Interviewer: The target is a lipocalin-like domain-containing protein from Niabella.
Target sequence: MSIVKHRFSLPQGMIPFLFLCITAGCSKDFFKPYSERIIGRWELYDTNKIGLGSSRIVYSEGSFQFSSDGSFFYTRRSGAQYAGTWRLKKYTVTVTNSEGQQSSEQKHSLLLSATNIEDQQVLAENFDDLNFTGTDRFKAEVSNNFNTVTYKFKRN
Starting nanobody, with both chains numbered sequentially: QVQLQESGGGLVQAGGSLRLSCAASGSSISLYNFGWYRQAPGKEREQVAGIDRDGKAEYADSVKGRFTISRDNDTVYLQMNSLKPEDTAVYYCAAWLPYDPWASGRERYWGQGTQVTVSS

A model of the two together, with the target as the first chain:
């Protein structure tokens, strides 16, 4: 039987409740690499653009399956099916506040490439900022010169 | 670091025209995207026009065909024609480098704003 504690202890710092995820919903997945957390089936439930000009919306709805071997499967609600690959990349950016203080921020990009299994039409997108917003939710962003498109996903 | 100074705001009657200027100073200005934003009282700031380093421009639907953004070396312009009372706002110039997910530090620079008032 599993005896896994509901909450985690941090290796450093005895700060009560900071890493207890008081808001609930935290799991051991919180400490996993994004490449492990993304494995499974997800539904795209929201797409929002902020900014100017047109945005090429490559994915607007549907089911997204990420497998540990890097394979990717996408099914639209129409039933159209796409197969391809995903790759997730971690990178570090330096942010400077208004007082000139610098800090490092880790970000993740997600590259999706898929081909329709019937007509060979290609869908590709590079999400330049991916963040988990809960155990079973993540958002991914595509930043363009004049707009940002945000895609929101929930685990099936 | 980039500094931006807007000018050209003022009072104009509906149907009139106004031209805003944004003087940019700093290193590597030619690499920056520029945009014009506006904020009316009680509303959130919204982008109305943008121009990239190659001169490609984009506009909000509410101003398409009436506003034209352009750039000339270190100055960015917003030509506003056929002005309407709903165009009344403080107009801000902004500058930013093209997005690069691998680059450190990315700031959006803002001017102080210039008031545009369109009377009926």
């Amino acid at each position: 039987m599993s005896i896994v504690k509901h909450r985690f202890s941090l290796p450093q710092g005895m700060i009560p409740f900071l890493f207890l995820c008081i808001t609930a919903g935290c799991s051991k997945d919180f400490f996993k690499p994004y490449s492990e957390r993304i494995i499974g089936r997800w539904e795209l439930y929201d797409t929002n653009k902020i900014g100017l000009g047109s945005s090429r919306i490559v994915y607007s709805e549907g089911s997204f399956q990420f497998s540990s071997d890097g394979s990717f499967f996408y099914t639209r609600r129409s039933g159209a099916q796409y197969a391809g690959t995903w790759r997730l990349k971690k990178y570090t950016v330096t942010v400077t506040n208004s007082e000139g203080q610098q800090s490092s921020e880790q970000k993740h990009s997600l590259l999706l490439s898929a081909t329709n299994i019937e007509d060979q039409q290609v869908l590709a997108e590079n999400f330049d900022d991916l963040n988990f917003t809960g155990t079973d939710r993540f958002k991914a962003e595509v930043s363009n010169n004049f707009n940002t498109v945000t895609y929101k996903f929930k685990r099936n | 670091q980039v500094q931006l100074q807007e000018s050209g705001g003022g009072l104009v009657q509906a149907g009139g025209s106004l031209r805003l200027s944004c003087a940019a100073s700093g290193s590597s200005i030619s690499l920056y995207n520029f945009g014009w934003y506006r904020q009316a009282p009680g509303k959130e700031r919204e982008q109305v026009a943008g121009i990239d380093r190659d001169g490609k421009a984009e506009y909000a639907d509410s101003v398409k065909g009436r506003f034209t953004i352009s750039r000339d070396n270190d100055t960015v312009y917003l030509q506003m024609n056929s002005l309407k009372p709903e165009d009344t706002a403080v107009y801000y110039c902004a500058a930013w480098l093209p997005y690069d997910p691998w680059a450190s530090g990315r700031e959006r620079y803002w001017g102080q704003g210039t008031q545009v008032t369109v009377s009926s």
The structures and the verdicts on binding are all computed, and no experiment stands behind them. The first round is Y99→K/W102→F, both in the binder's CDR3. What do the old residues touch, and how does the pair compare with the reference?

Designer: Y99 hydrogen-bonds to the target's Y91 and to the backbone of its D128, and also rests against D128 and S143. W102 lies on the target's K89. The predicted binding is likely comparable to the reference, so the starting design stays. The pose shifts: K99 comes only loosely near the target's N145, and F102 has no lasting contact. The lost contacts don't explain the level result, and the pair can't be separated.

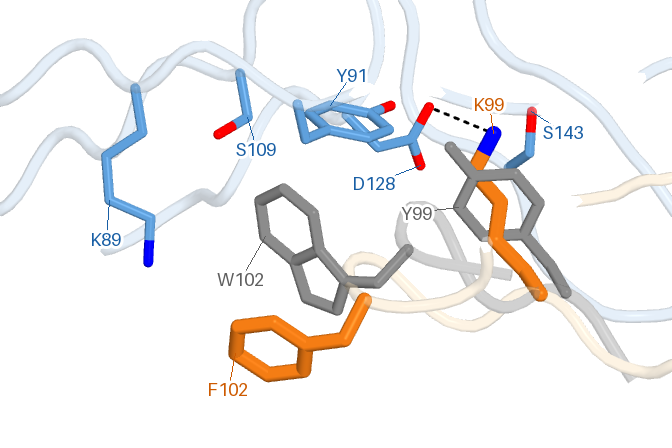
Y99→K/W102→F in close-up, with the old side chains gray, the new ones orange and the target's K89, Y91, S109, D128 and S143 blue. Only one of the repeated predictions is pictured each time, with dashes for its possible hydrogen bonds; the text counts only contacts that most of the models share.

Interviewer: Next, A103→L, also in CDR3. Does it improve complementarity with the target?

Designer: A103 sits at the edge of the interface, just within reach of the target's V93. No, predicted binding is unchanged, and the reference stays. L103 finds no steady partner on the target. The extra bulk probably points away from the surface, so it neither helps nor hurts.

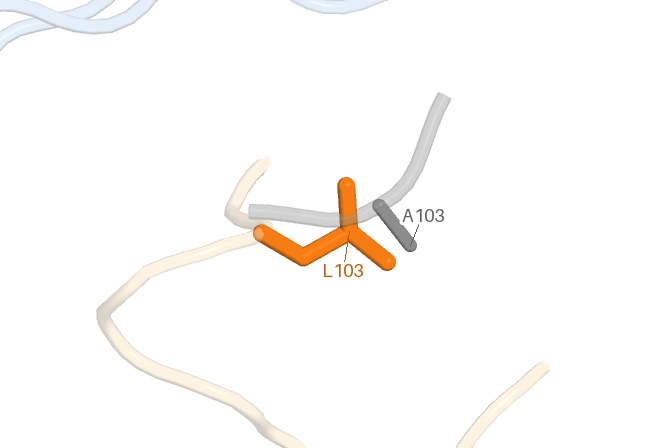
Close-up of A103→L, with no target residue near enough to be drawn.

Interviewer: Now K56→L, in CDR2. Would that tighten or loosen the grip?

Designer: K56 makes only marginal contact with the target's F146. The prediction is that the change loosens the grip, so it is dropped. The model doesn't settle on a reliable pose for L56, so there are no new contacts to read. So slight an old contact doesn't explain the loss either.

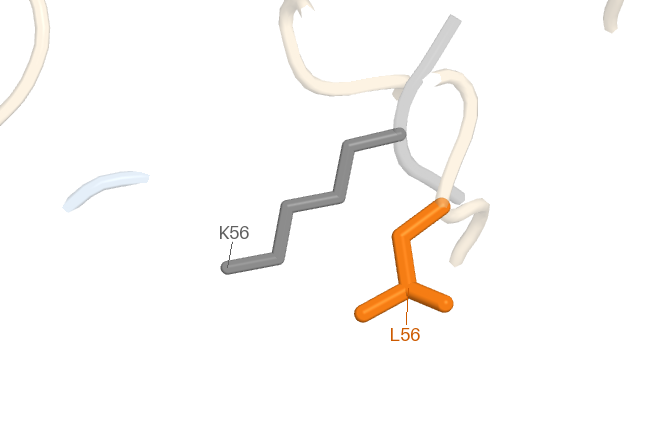
Close-up of K56→L, with no target residue near enough to be drawn.

Interviewer: Back to position 99, this time Y99→N by itself. Does it make this a weaker binder?

Designer: The tyrosine is the one described in the first round, bonded to the target's Y91 and D128 and lying beside S143. Yes, weaker, by prediction, and the reference keeps its tyrosine. No trustworthy pose comes with N99. Asparagine is polar but much smaller and has no ring, so it probably can't fill the same space.

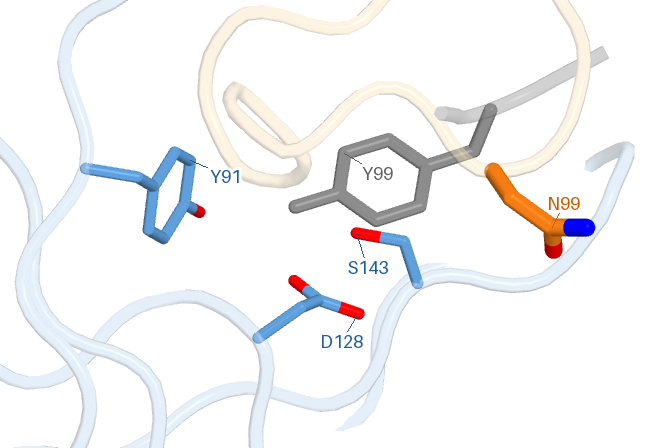
Close-up of Y99→N beside the target's Y91, D128 and S143.

Interviewer: The next round pairs D52→E in CDR2 with Y99→L in CDR3. What is the expected outcome?

Designer: D52 lies against the target's F146, and Y99 has the contacts already described. The pair is likely impaired relative to the reference, and by a wide margin, so neither change is kept. Again the model gives no dependable pose. Leucine can't replace the tyrosine's hydrogen bonds, which may be part of the cost, but this round can't say how much each change contributes.

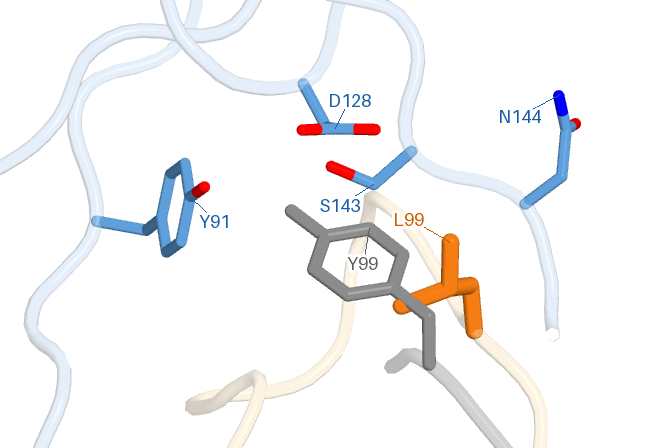
Close-up of Y99→L beside the target's Y91, D128, S143 and N144.

Interviewer: D52 changes again, now to asparagine, together with a CDR3 residue: D52→N/S104→R. Does the pair fit the target better?

Designer: D52 still lies against the target's F146, and S104 sits on its T94. No, predicted binding worsens, and both changes are dropped. There is no reliable pose to show where N52 or R104 goes. One possible factor is that arginine brings positive charge to a stretch of target that already carries K89. The blame can't be divided between the two.

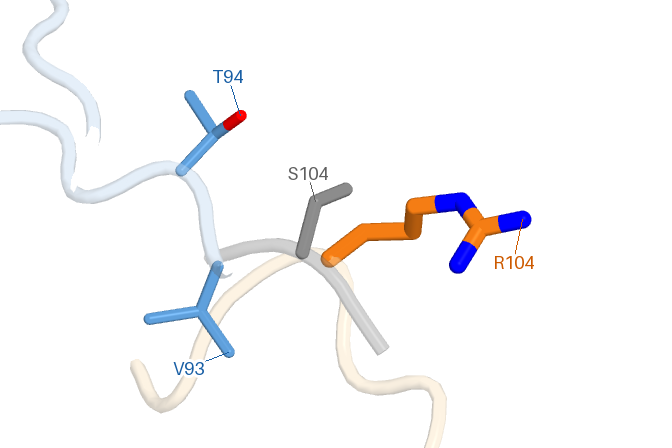
Close-up of S104→R, laid onto the earlier design's pose, near the target's V93 and T94.

Interviewer: Then G105→T, the neighbouring position in CDR3. Tighter or looser?

Designer: G105 has only a faint contact with the target's T94. The prediction is tighter, so T105 is carried forward in a new reference. The threonine itself only grazes the target's T92. The gains are around it: the backbone of W102 hydrogen-bonds to the target's K89, S104 pairs backbone to backbone with T92, and R106 now lies on Y91. Threonine is less flexible than glycine, which may steady this part of the loop.

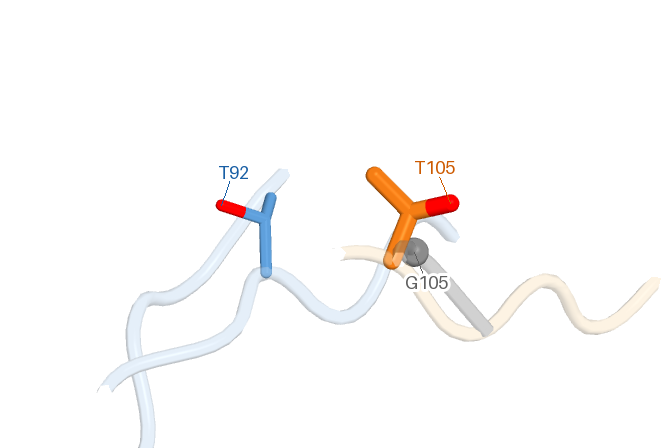
Close-up of G105→T near the target's T92, with the old binder laid onto the new pose.

Interviewer: With T105 in place, D52→E comes up alone. Does it make a weaker binder?

Designer: D52 is still against the target's F146. Yes, weaker, by prediction, and the aspartate stays. Yet E52 keeps the F146 contact and adds a hydrogen bond to the target's N145. On contacts alone it should do well, so they don't explain the result. The longer side chain may cost something that a contact list doesn't show.

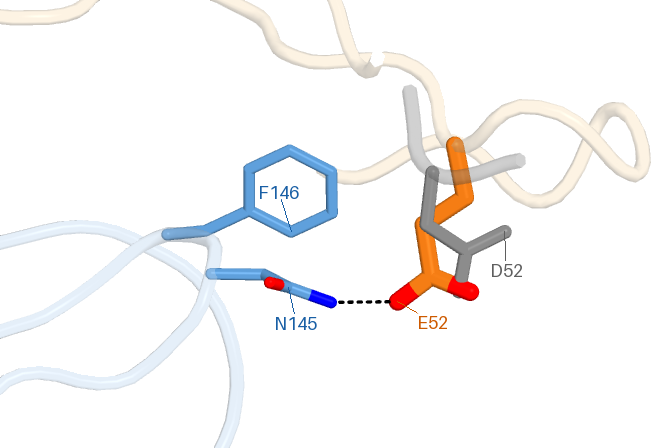
Close-up of D52→E with the target's N145 and F146.

Interviewer: Now the far end of CDR3, with Y109→L. What is expected against the reference?

Designer: Y109 rests on the target's T96. The change is likely comparable to the reference in predicted binding, so the tyrosine stays. The pose shifts, and L109 settles on the target's S98. Y99 gains contacts with S143, N144 and N145, while W96 loses F146, P101 loses N126 and the backbone of W102 loses its bond to K89. Those gains and losses may roughly cancel.

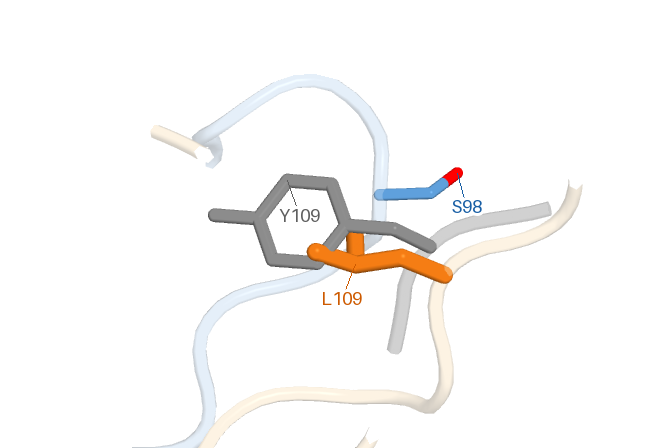
Close-up of Y109→L near the target's S98, with the old binder laid onto the new pose.

Interviewer: E58→L, in CDR2. Does it improve the fit?

Designer: E58 lies over the target's L52, G53 and F146. No, predicted binding is unchanged, and the reference stands. L58 covers the same three residues, and the binder's N33 also comes to rest on F146. The glutamate's charge has no partner among these contacts, which may be why losing it costs little.

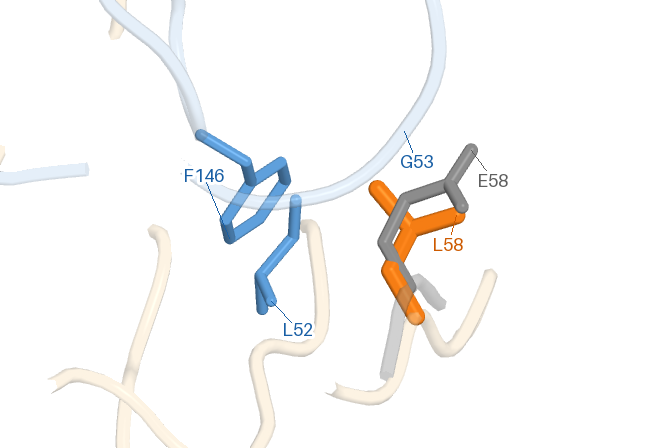
Close-up of E58→L over the target's L52, G53 and F146.

Interviewer: Position 109 again, with Y109→T. Tighten or loosen?

Designer: The tyrosine being replaced is the one on the target's T96. The predicted effect is to loosen, so Y109 remains. The shifted pose brings the same gains and losses elsewhere as leucine did, but T109 has no steady contact of its own. Threonine is smaller and more polar than leucine, so it probably leaves this spot poorly filled.

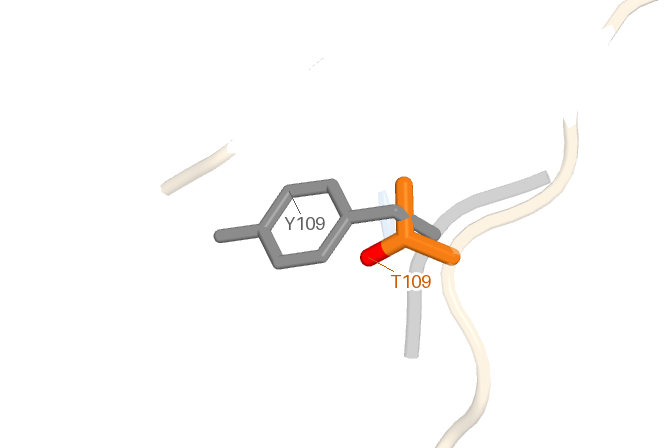
Close-up of Y109→T with the old binder laid onto the new pose and no target residue near enough to be drawn.

Interviewer: A pair next, N33→L in CDR1 and S104→D in CDR3. Is the binder weaker for it?

Designer: N33 hydrogen-bonds to the target's N145, and S104 pairs with T92 through its backbone. No, a stronger one, by prediction, and both changes enter the reference. L33 gives up the hydrogen bond but still lies against N145. D104 keeps the backbone pairing and forms a salt bridge with the target's K89, although W102 loses its backbone bond to that lysine. Opposite charges meeting is the likeliest reason, but the two changes aren't tested apart.

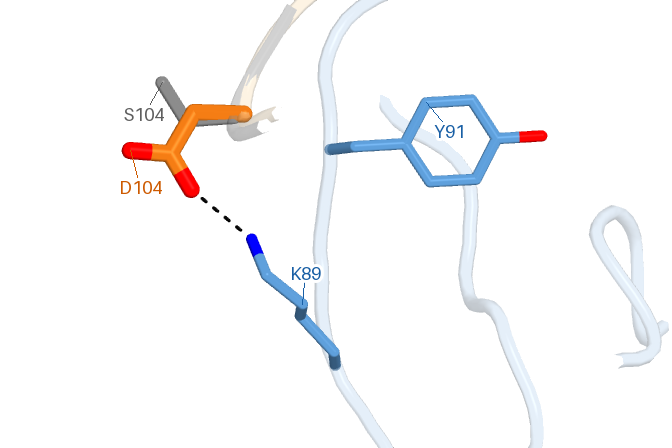
Close-up of S104→D with the target's K89 and Y91.

Interviewer: On that reference, Y109→R. What is the expected outcome?

Designer: Y109 is still on the target's T96. The change is likely impaired relative to the reference, and the predicted drop is large, so it is rejected. R109 finds no steady contact, and the pose shifts. Y99 gains a hydrogen bond to D128, but D104 loses its salt bridge with K89, P101 and W102 lose contacts, and the binder's R106 ends up near the target's K107, like charge facing like. A charged side chain seems a poor match for this spot.

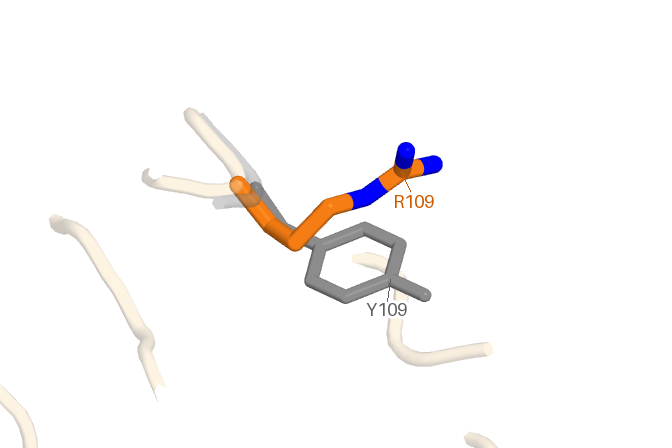
Close-up of Y109→R with the old binder laid onto the new pose and no target residue near enough to be drawn.

Interviewer: W96→L, at the start of CDR3. Does complementarity improve?

Designer: The side chain of W96 hydrogen-bonds to the backbone of the target's N145 and covers F146. No, predicted binding worsens, and the tryptophan stays. L96 has no lasting contact with the target, though Y99 picks up a hydrogen bond to N126. Leucine is smaller and its side chain can't hydrogen-bond, so it probably can't do either of tryptophan's jobs.

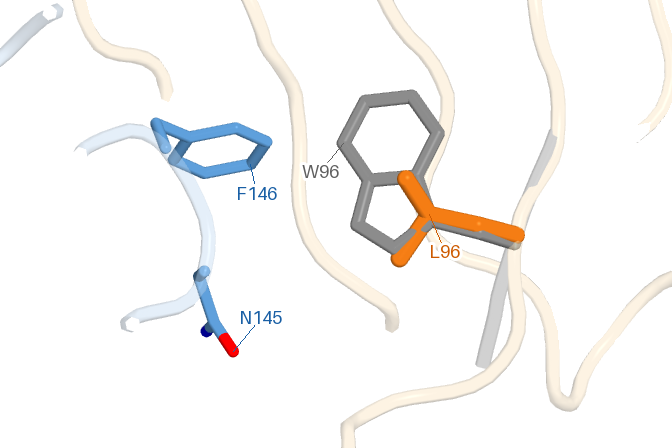
Close-up of W96→L with the target's N145 and F146.

Interviewer: E107→D keeps the charge and shortens the side chain. Tighter or looser?

Designer: E107 only brushes the target's T94. The prediction is much looser, so the glutamate stays. D107 hovers near T96 instead, and the pose shifts. L33 reaches F146 and Y99 gains D128 and N144, but the D104 salt bridge with K89 goes, along with P101's contact with N126 and W102's with L111. Losing that salt bridge may matter most, though why so small a change moves the loop isn't clear.

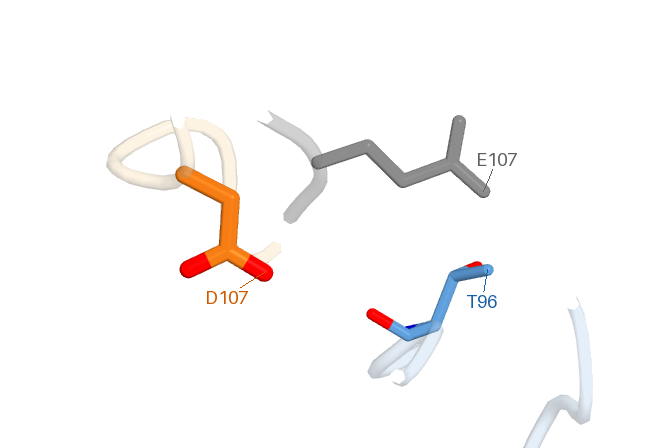
Close-up of E107→D near the target's T96, with the old binder laid onto the new pose.

Interviewer: And R108→Y, beside it. Does this weaken the binder?

Designer: R108 pairs backbone to backbone with the target's T94 and T96. No, a stronger one, by prediction, and Y108 joins the reference. It keeps both backbone pairings, and its side chain now covers the target's M1 and V93. Those are nonpolar residues, so a large aromatic ring probably suits them better than a charged arginine.

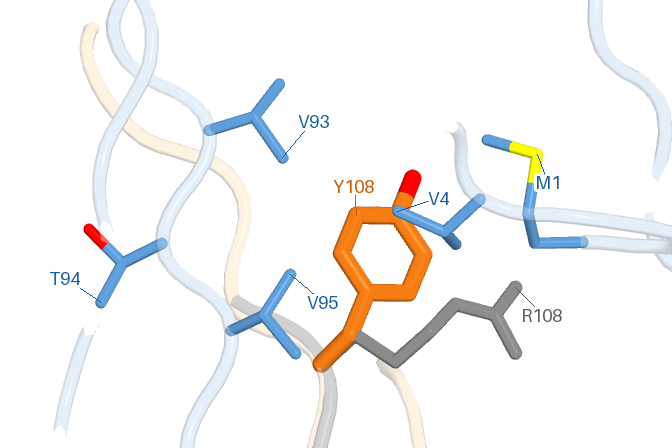
Close-up of R108→Y with the target's M1, V4, V93, T94 and V95.

Interviewer: So where does the design end up?

Designer: The overall best is that last reference, carrying N33→L, S104→D, G105→T and R108→Y. It is predicted to bind far better than the start.
Final design: QVQLQESGGGLVQAGGSLRLSCAASGSSISLYLFGWYRQAPGKEREQVAGIDRDGKAEYADSVKGRFTISRDNDTVYLQMNSLKPEDTAVYYCAAWLPYDPWADTREYYWGQGTQVTVSS

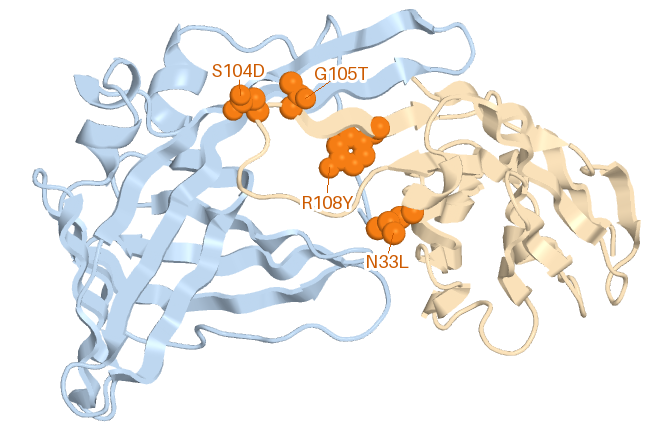
The whole final complex, with the target pale blue, the binder pale orange and the side chains that differ from the start shown as orange spheres.

Interviewer: What does this target want from a binder?

Designer: The predictions favor a CDR3 that runs along the target's 92–96 strand, pairing backbone to backbone, with side chains matched to what lies beside it. Position 104 faces K89 and appears to want an acid: aspartate arrives in a winning pair, arginine in a losing one. Position 108 favors an aromatic ring over M1 and V93. Position 109 wants a sizeable, uncharged side chain: tyrosine and leucine come out level, threonine does worse and arginine far worse. At 105, threonine is favored over glycine.

W96 is best kept, for N145 and F146. Y99 is safest kept too: asparagine alone hurts, leucine fails in a pair, and lysine breaks even only alongside W102→F. In CDR2, keep D52, since glutamate alone hurts and asparagine sits in a losing pair. K56 and E107 also look worth keeping, though their contacts don't say why. Positions 58 and 103 accept leucine without gain, and leucine at 33 is promising but never tested alone.

What to avoid is positive charge at 104 or 109, and small polar replacements at 99 or 109.